User: The target is the bacterial UPF0235 protein A3B37_02380: MKISVAVKTGAREERIEEILPSEYRVSVRERPIAGKANAAVVRALAAYFAVPQSAVSIRTGHTGRRKIIEIHTSP
The starting antibody Fv, numbered sequentially along its heavy (H:) and light (L:) chains, is: VH: EVQLVQSGAEVKKPGESLKISCKGSGYNFSQGNIGWVRQMPGKGLEWMGIIYIHYSYIRYSPSFQGQVTISADKSITTAYLQWSSLKASDTAMYYCARLSLQKGFDYWGQGTLVTVSS VL: DIVMTQTPLSSPVTLGQPASISCRSSQSLVDKFGINLLSWLQQRPGQPPRLLIYDASNRASGVPDRFSGSGAGTDFTLKISRVEAEDVGVYYCMQRMQRPYTFGGGTKVEIK

The two are predicted to dock like this:
């Protein structure tokens, strides 16, 4: 399944907020430095949706704040 | 198996406080979100609000904002619905339901009947 | 708020015959990925609601294949191909496109 995320980097605390059923705001403490923020987003979403990190992939927006995330879930 | 088990029926008088519970089991409670739904006698379903458990934030239906308090205690895997001062019009069946990303409200509690009368 | 309108209010059905329930929303229920965020719930007498169909057409786990959902946008249908005695109850559509989440008024299915 797919979701859209808006990422805030360098936040005081990690947070995931559902704005709409397929739209999330994700805050991570990591700065927007080469892959660190993306790794933190994947880790936070995996924990939030109770899936392995390997089940969470960034499909678009690797360098942008707005990302399309695919989440592989078992039937 | 996923289960939501609610506290037992309540008989109360107007002006009394009440806190009812919804205990989740069979899944990671911190990663489930719990919505509350009212069903007045002989009527349909009304969404009251939801708590997003993992980060502990709450969204109320405008009709219920300021009328109830939704909360949770992760350590005992329990969500709560609370009134500070009950009214006769609060007489209803109250359900908790888990919101999943994939399937919506996929598991429902058995309901808690609240009766408020003089 | 999105208004959900169900018809009929009551559907008496002969055992073994089909039933069809309509749900109309005041706004589109299609999300940005093309998913219709419409659920069907069953409430048997004296029981809590139970998820039957999610995303307009997907059967929830353990739901018999005589239940099917269809439709898109603002118009949705639940069909029971052959009504059984255990299907008696009230059926609700529900949208989760936006908060506040809202329900249809319900359709009572009963055996005549």

Expert: All structures and effects here come from computational prediction, with no binding measured.

User: What does the first candidate, H:Y57D, do?

Expert: Predicted binding is far stronger, and this becomes the working design. The CDR-H2 tyrosine lies against target R15 and E17 and hydrogen-bonds to the E18 backbone. Aspartate trades these contacts for a salt bridge with R15, while L:R99 gains one with E18. Better charge pairing probably explains the gain.

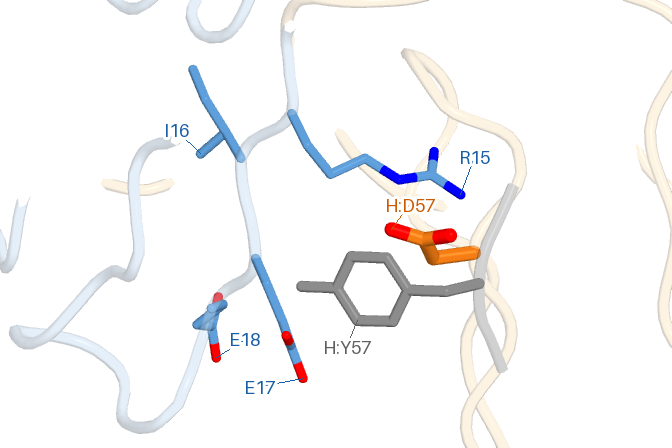
H:Y57D beside target R15, E17 and E18, with the old side chain gray, the new one orange and target residues blue. Only one of the repeated predictions is pictured each time, with dashes for its possible hydrogen bonds; the text follows the consensus of the predictions, so the two can differ.

User: And H:Y55N, in the same loop?

Expert: It makes predicted binding far weaker, so tyrosine stays. The ring rests against target E14, R15, I16 and Y48, a patch that asparagine may be too small to cover. The mutant cannot be placed reliably, leaving its contacts unknown.

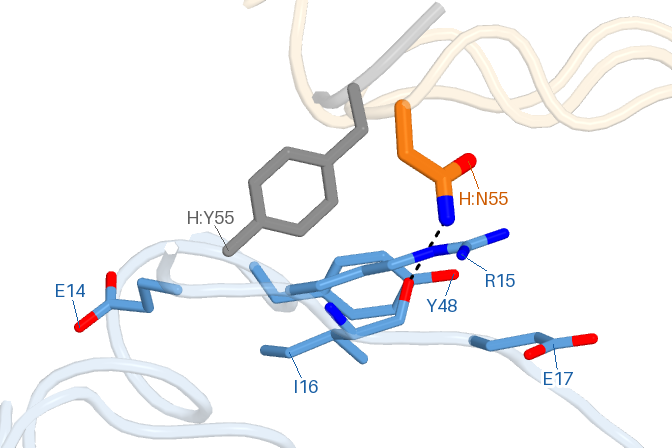
H:Y55N with target E14, R15, I16 and Y48.

User: What about L:Y101K in CDR-L3?

Expert: Predicted binding is about the same, and the mutation is not kept. Tyrosine hydrogen-bonds to target E18, whereas lysine only grazes E18 and P21. That bond appears dispensable.

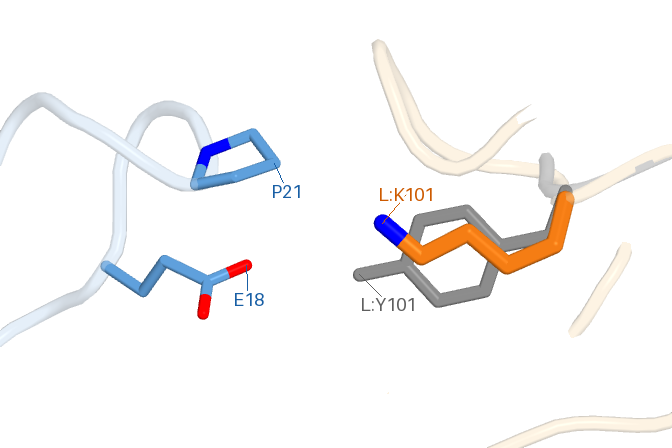
L:Y101K near target E18 and P21.

User: How does L:F33W fare in CDR-L1?

Expert: Binding is predicted to be weaker, so phenylalanine remains. It nestles among target K2, I3, S4, S22 and I68. Tryptophan reaches the same residues and adds hydrogen bonds to S22 and the K2 backbone, but L:D31 loses contact with S22. The larger ring may fit less well despite those bonds.

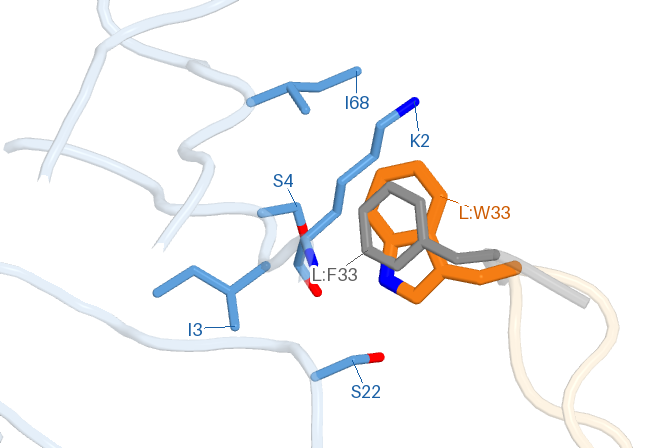
L:F33W among target K2, I3, S4, S22 and I68.

User: And its neighbor, L:K32L?

Expert: This leaves predicted binding essentially unchanged, and the working design stands. Leucine still touches target E23 but gives up lysine's hydrogen bond to S4, which seems to contribute little.

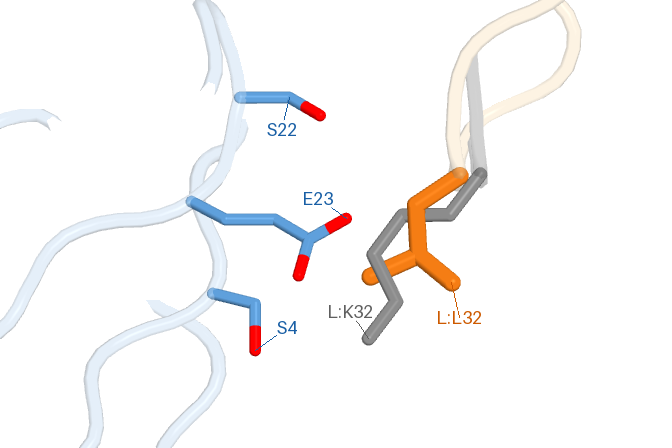
L:K32L beside target S4 and E23.

User: What happens with L:D31Y?

Expert: Predicted binding becomes much weaker, so aspartate is retained. It sits against target S22, where a bulky ring may lack room. This is tentative, because the mutant has no dependable modelled position.

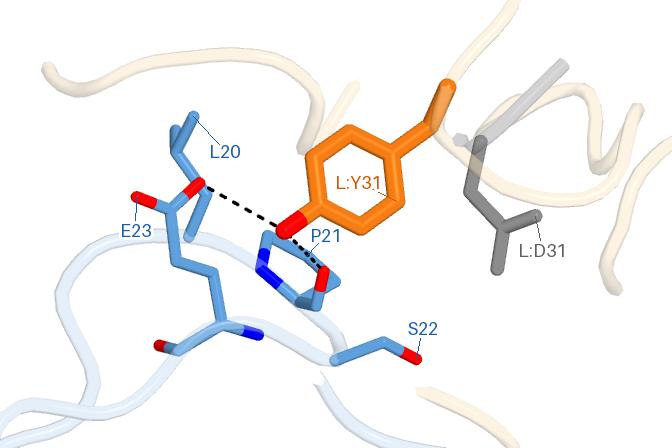
L:D31Y near target P21, S22 and E23.

User: What does H:Q31S do in CDR-H1?

Expert: It gives stronger predicted binding and joins the working design. Glutamine touches target A50, while serine hydrogen-bonds to the Y48 backbone and lies against F49. H:L101 also gains contact with target Y24. A short hydroxyl side chain seems well suited to the backbone at this helix end.

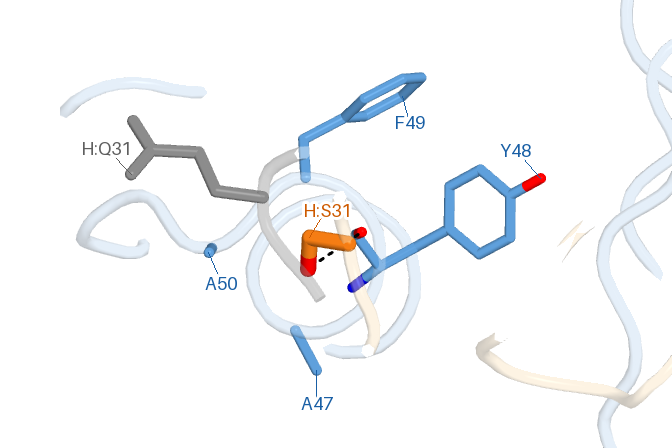
H:Q31S beside target Y48, F49 and A50.

User: How about L:F33I?

Expert: Predicted binding is weaker, and the candidate is set aside. Isoleucine keeps target K2 and S22 but loses I3, S4 and I68, and L:K32 lets go of S4 too. Taken with the tryptophan result, this suggests that the site prefers phenylalanine's size and flat shape.

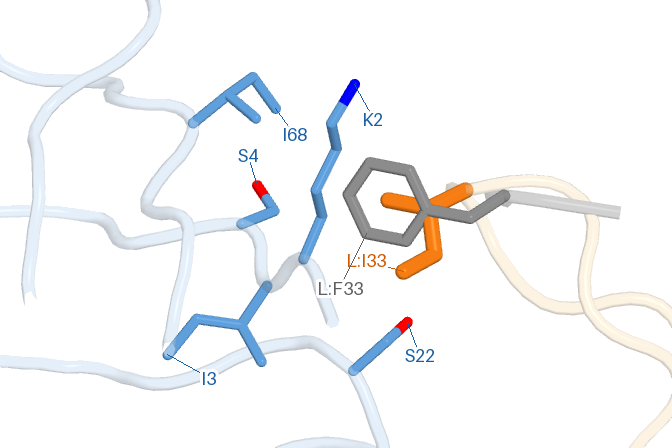
L:F33I among target K2, I3, S4, S22 and I68.

User: And L:R99I in CDR-L3?

Expert: Weaker binding is predicted, so arginine stays. Its salt bridge with target E18 disappears, isoleucine finds no lasting contact, and L:Y101 loses its hydrogen bond to E18. Since L:Y101K sheds that bond without apparent cost, the salt bridge is probably the important loss.

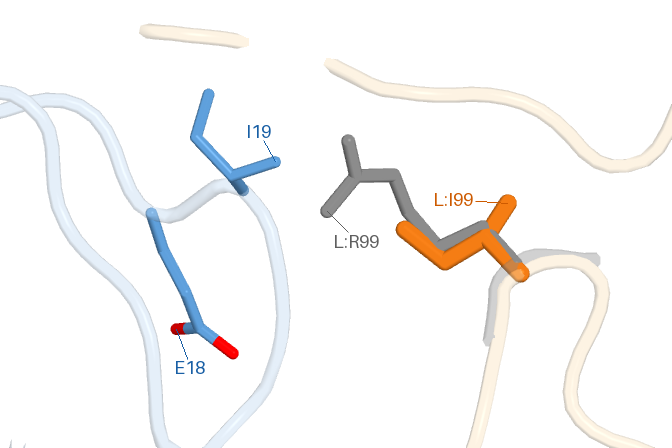
L:R99I near target E18 and I19.

User: What comes of H:L99M in CDR-H3?

Expert: Predicted binding hardly moves, and leucine is kept. It only brushes target E18, and methionine makes no consistent contact, so neither seems to offer the target much.

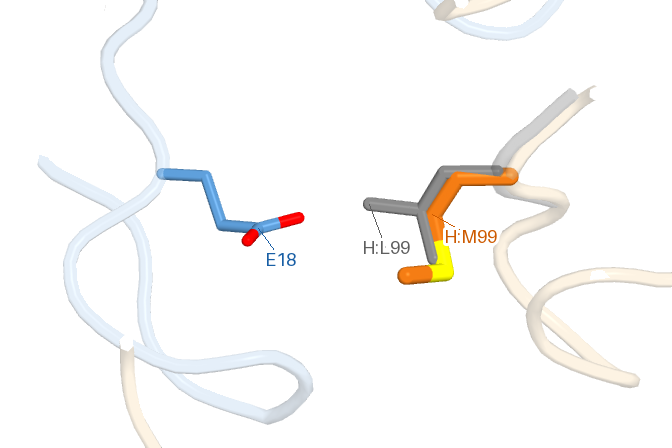
H:L99M with target E18.

User: And H:Q102H, further along that loop?

Expert: The candidate is predicted to bind about equally well and is not adopted. Histidine keeps the contact with target M1 but lacks glutamine's hydrogen bond to T73, while H:L101 picks up I71. These changes may be minor or may cancel.

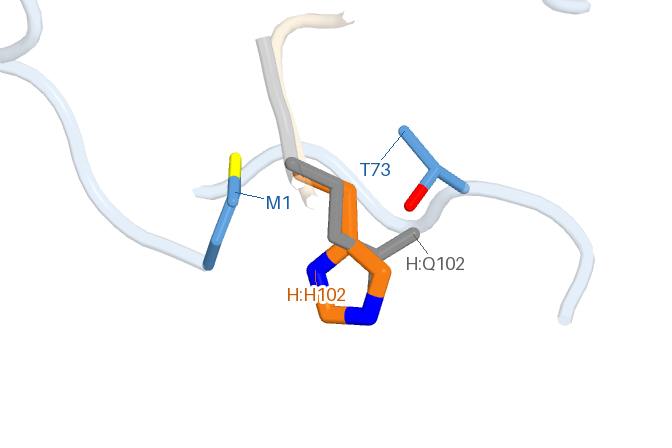
H:Q102H beside target M1 and T73.

User: What does removing a hydroxyl with H:Y52F do?

Expert: Predicted binding stays level, so the working design keeps this CDR-H2 tyrosine. Phenylalanine still rests on target E18, but the hydrogen bonds to E18 from this position and L:Y101 both vanish. Neither looks essential.

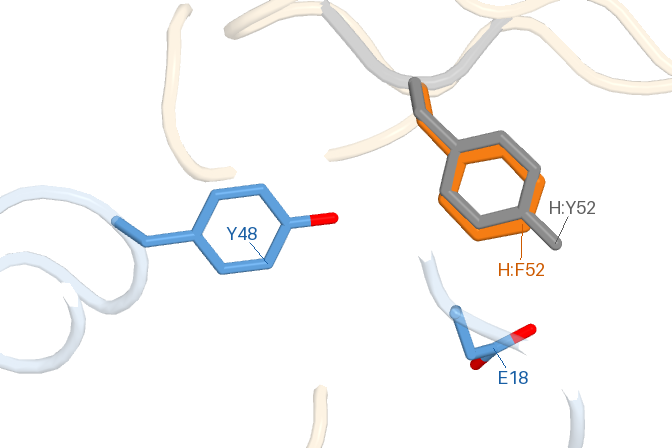
H:Y52F near target E18 and Y48.

User: How does H:S31V compare?

Expert: It weakens predicted binding, and serine remains. Valine touches target F49 and A50 but has no hydroxyl for the Y48 backbone. Elsewhere, target E18 loses its salt bridge with L:R99 and its hydrogen bond with L:Y101, so the cost may be partly indirect.

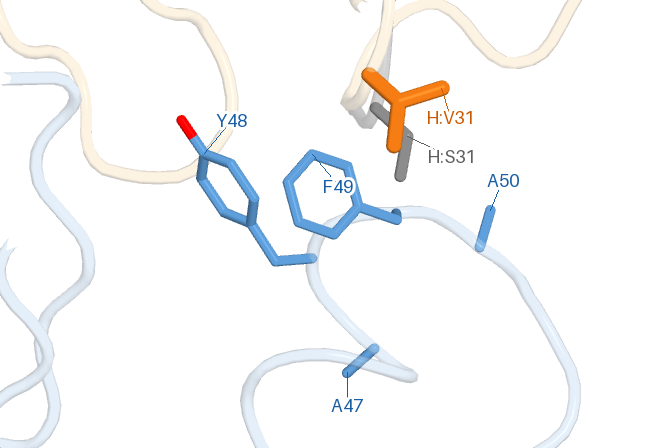
H:S31V beside target Y48, F49 and A50.

User: What about L:L37Y in CDR-L1?

Expert: Predicted binding is stronger, and the mutation enters the working design. Both side chains lie against target P21, so the local contact alone does not explain the gain, although aromatic rings often stack well on proline. New hydrogen bonds from L:D31 to target S22 and from L:R99 to the E18 backbone may help, even as a few packing contacts elsewhere are lost.

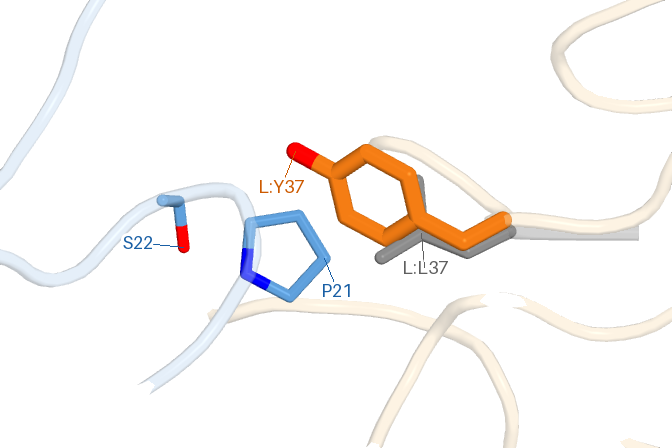
L:L37Y with target P21 and S22.

User: And H:L101H in CDR-H3?

Expert: There is no real change in predicted binding, so leucine stays. It touches target M1, F49 and I71. Histidine keeps the first two, adds Y48 and hydrogen-bonds to Y24, but H:S31 loses its hold on Y48 and F49, possibly offsetting those gains.

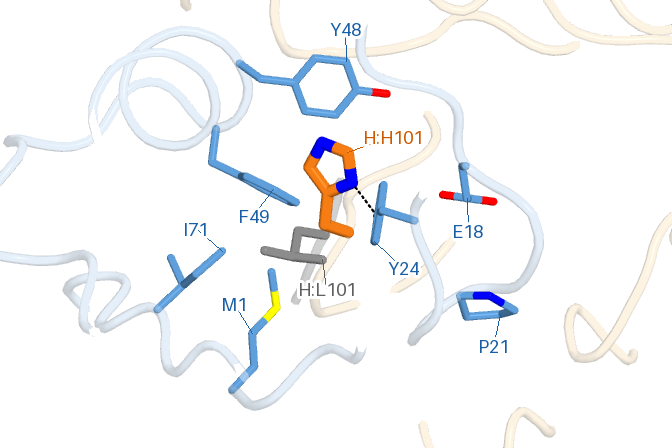
H:L101H among target M1, Y24, Y48, F49 and I71.

User: What does H:Y55I do?

Expert: Binding is predicted to be far weaker, and tyrosine is retained. Isoleucine reaches only target Y48, losing the hydrogen bond to E14 and the packing along E14, R15 and I16. H:N28 and H:S31 also lose contacts around target Y48 to A50. As with asparagine, the likely problem is the loss of tyrosine's broad reach.

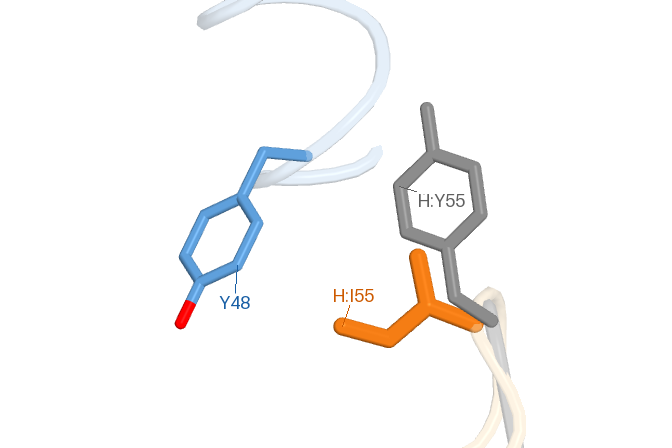
H:Y55I beside target Y48, with the old binder laid onto the new pose.

User: Which design comes out best, and what does this target want?

Expert: The best carries H:Y57D, H:Q31S and L:L37Y: VH: EVQLVQSGAEVKKPGESLKISCKGSGYNFSSGNIGWVRQMPGKGLEWMGIIYIHYSDIRYSPSFQGQVTISADKSITTAYLQWSSLKASDTAMYYCARLSLQKGFDYWGQGTLVTVSS VL: DIVMTQTPLSSPVTLGQPASISCRSSQSLVDKFGINYLSWLQQRPGQPPRLLIYDASNRASGVPDRFSGSGAGTDFTLKISRVEAEDVGVYYCMQRMQRPYTFGGGTKVEIK

Its predicted binding is far stronger than the starting design's, and its interface is modelled with confidence.

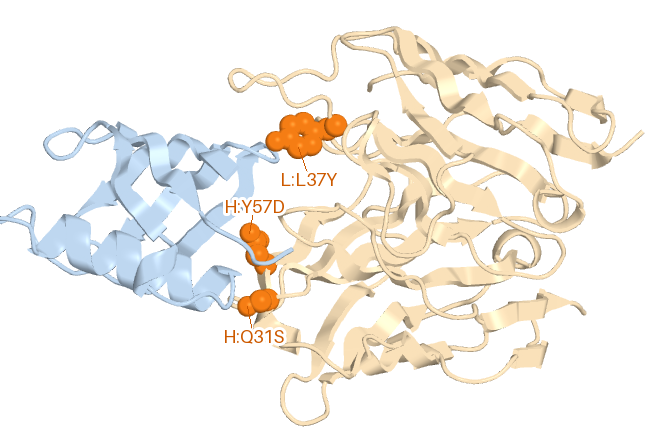
The whole final complex, with the target pale blue, the binder pale orange and the side chains that differ from the start as orange spheres.

The predictions favor complementary charges along the target strand from R15 to E18: aspartate at H:57 for R15 and arginine at L:99 for E18. They also favor three aromatic contacts: tyrosine at H:55 across target E14 to I16 and Y48, phenylalanine at L:33 against K2, I3, S22 and I68, and tyrosine at L:37 on P21. Small polar side chains suit H:31, where serine bonds to the target backbone, and L:31, where aspartate meets S22.

H:52, H:99, H:101, H:102, L:32 and L:101 each tolerate the one substitution tried, without benefit. The predictions argue most strongly against a smaller, nonaromatic residue at H:55 or a bulky ring at L:31. They also disfavor enlarging or removing the ring at L:33, placing valine at H:31, and giving up the positive charge at L:99.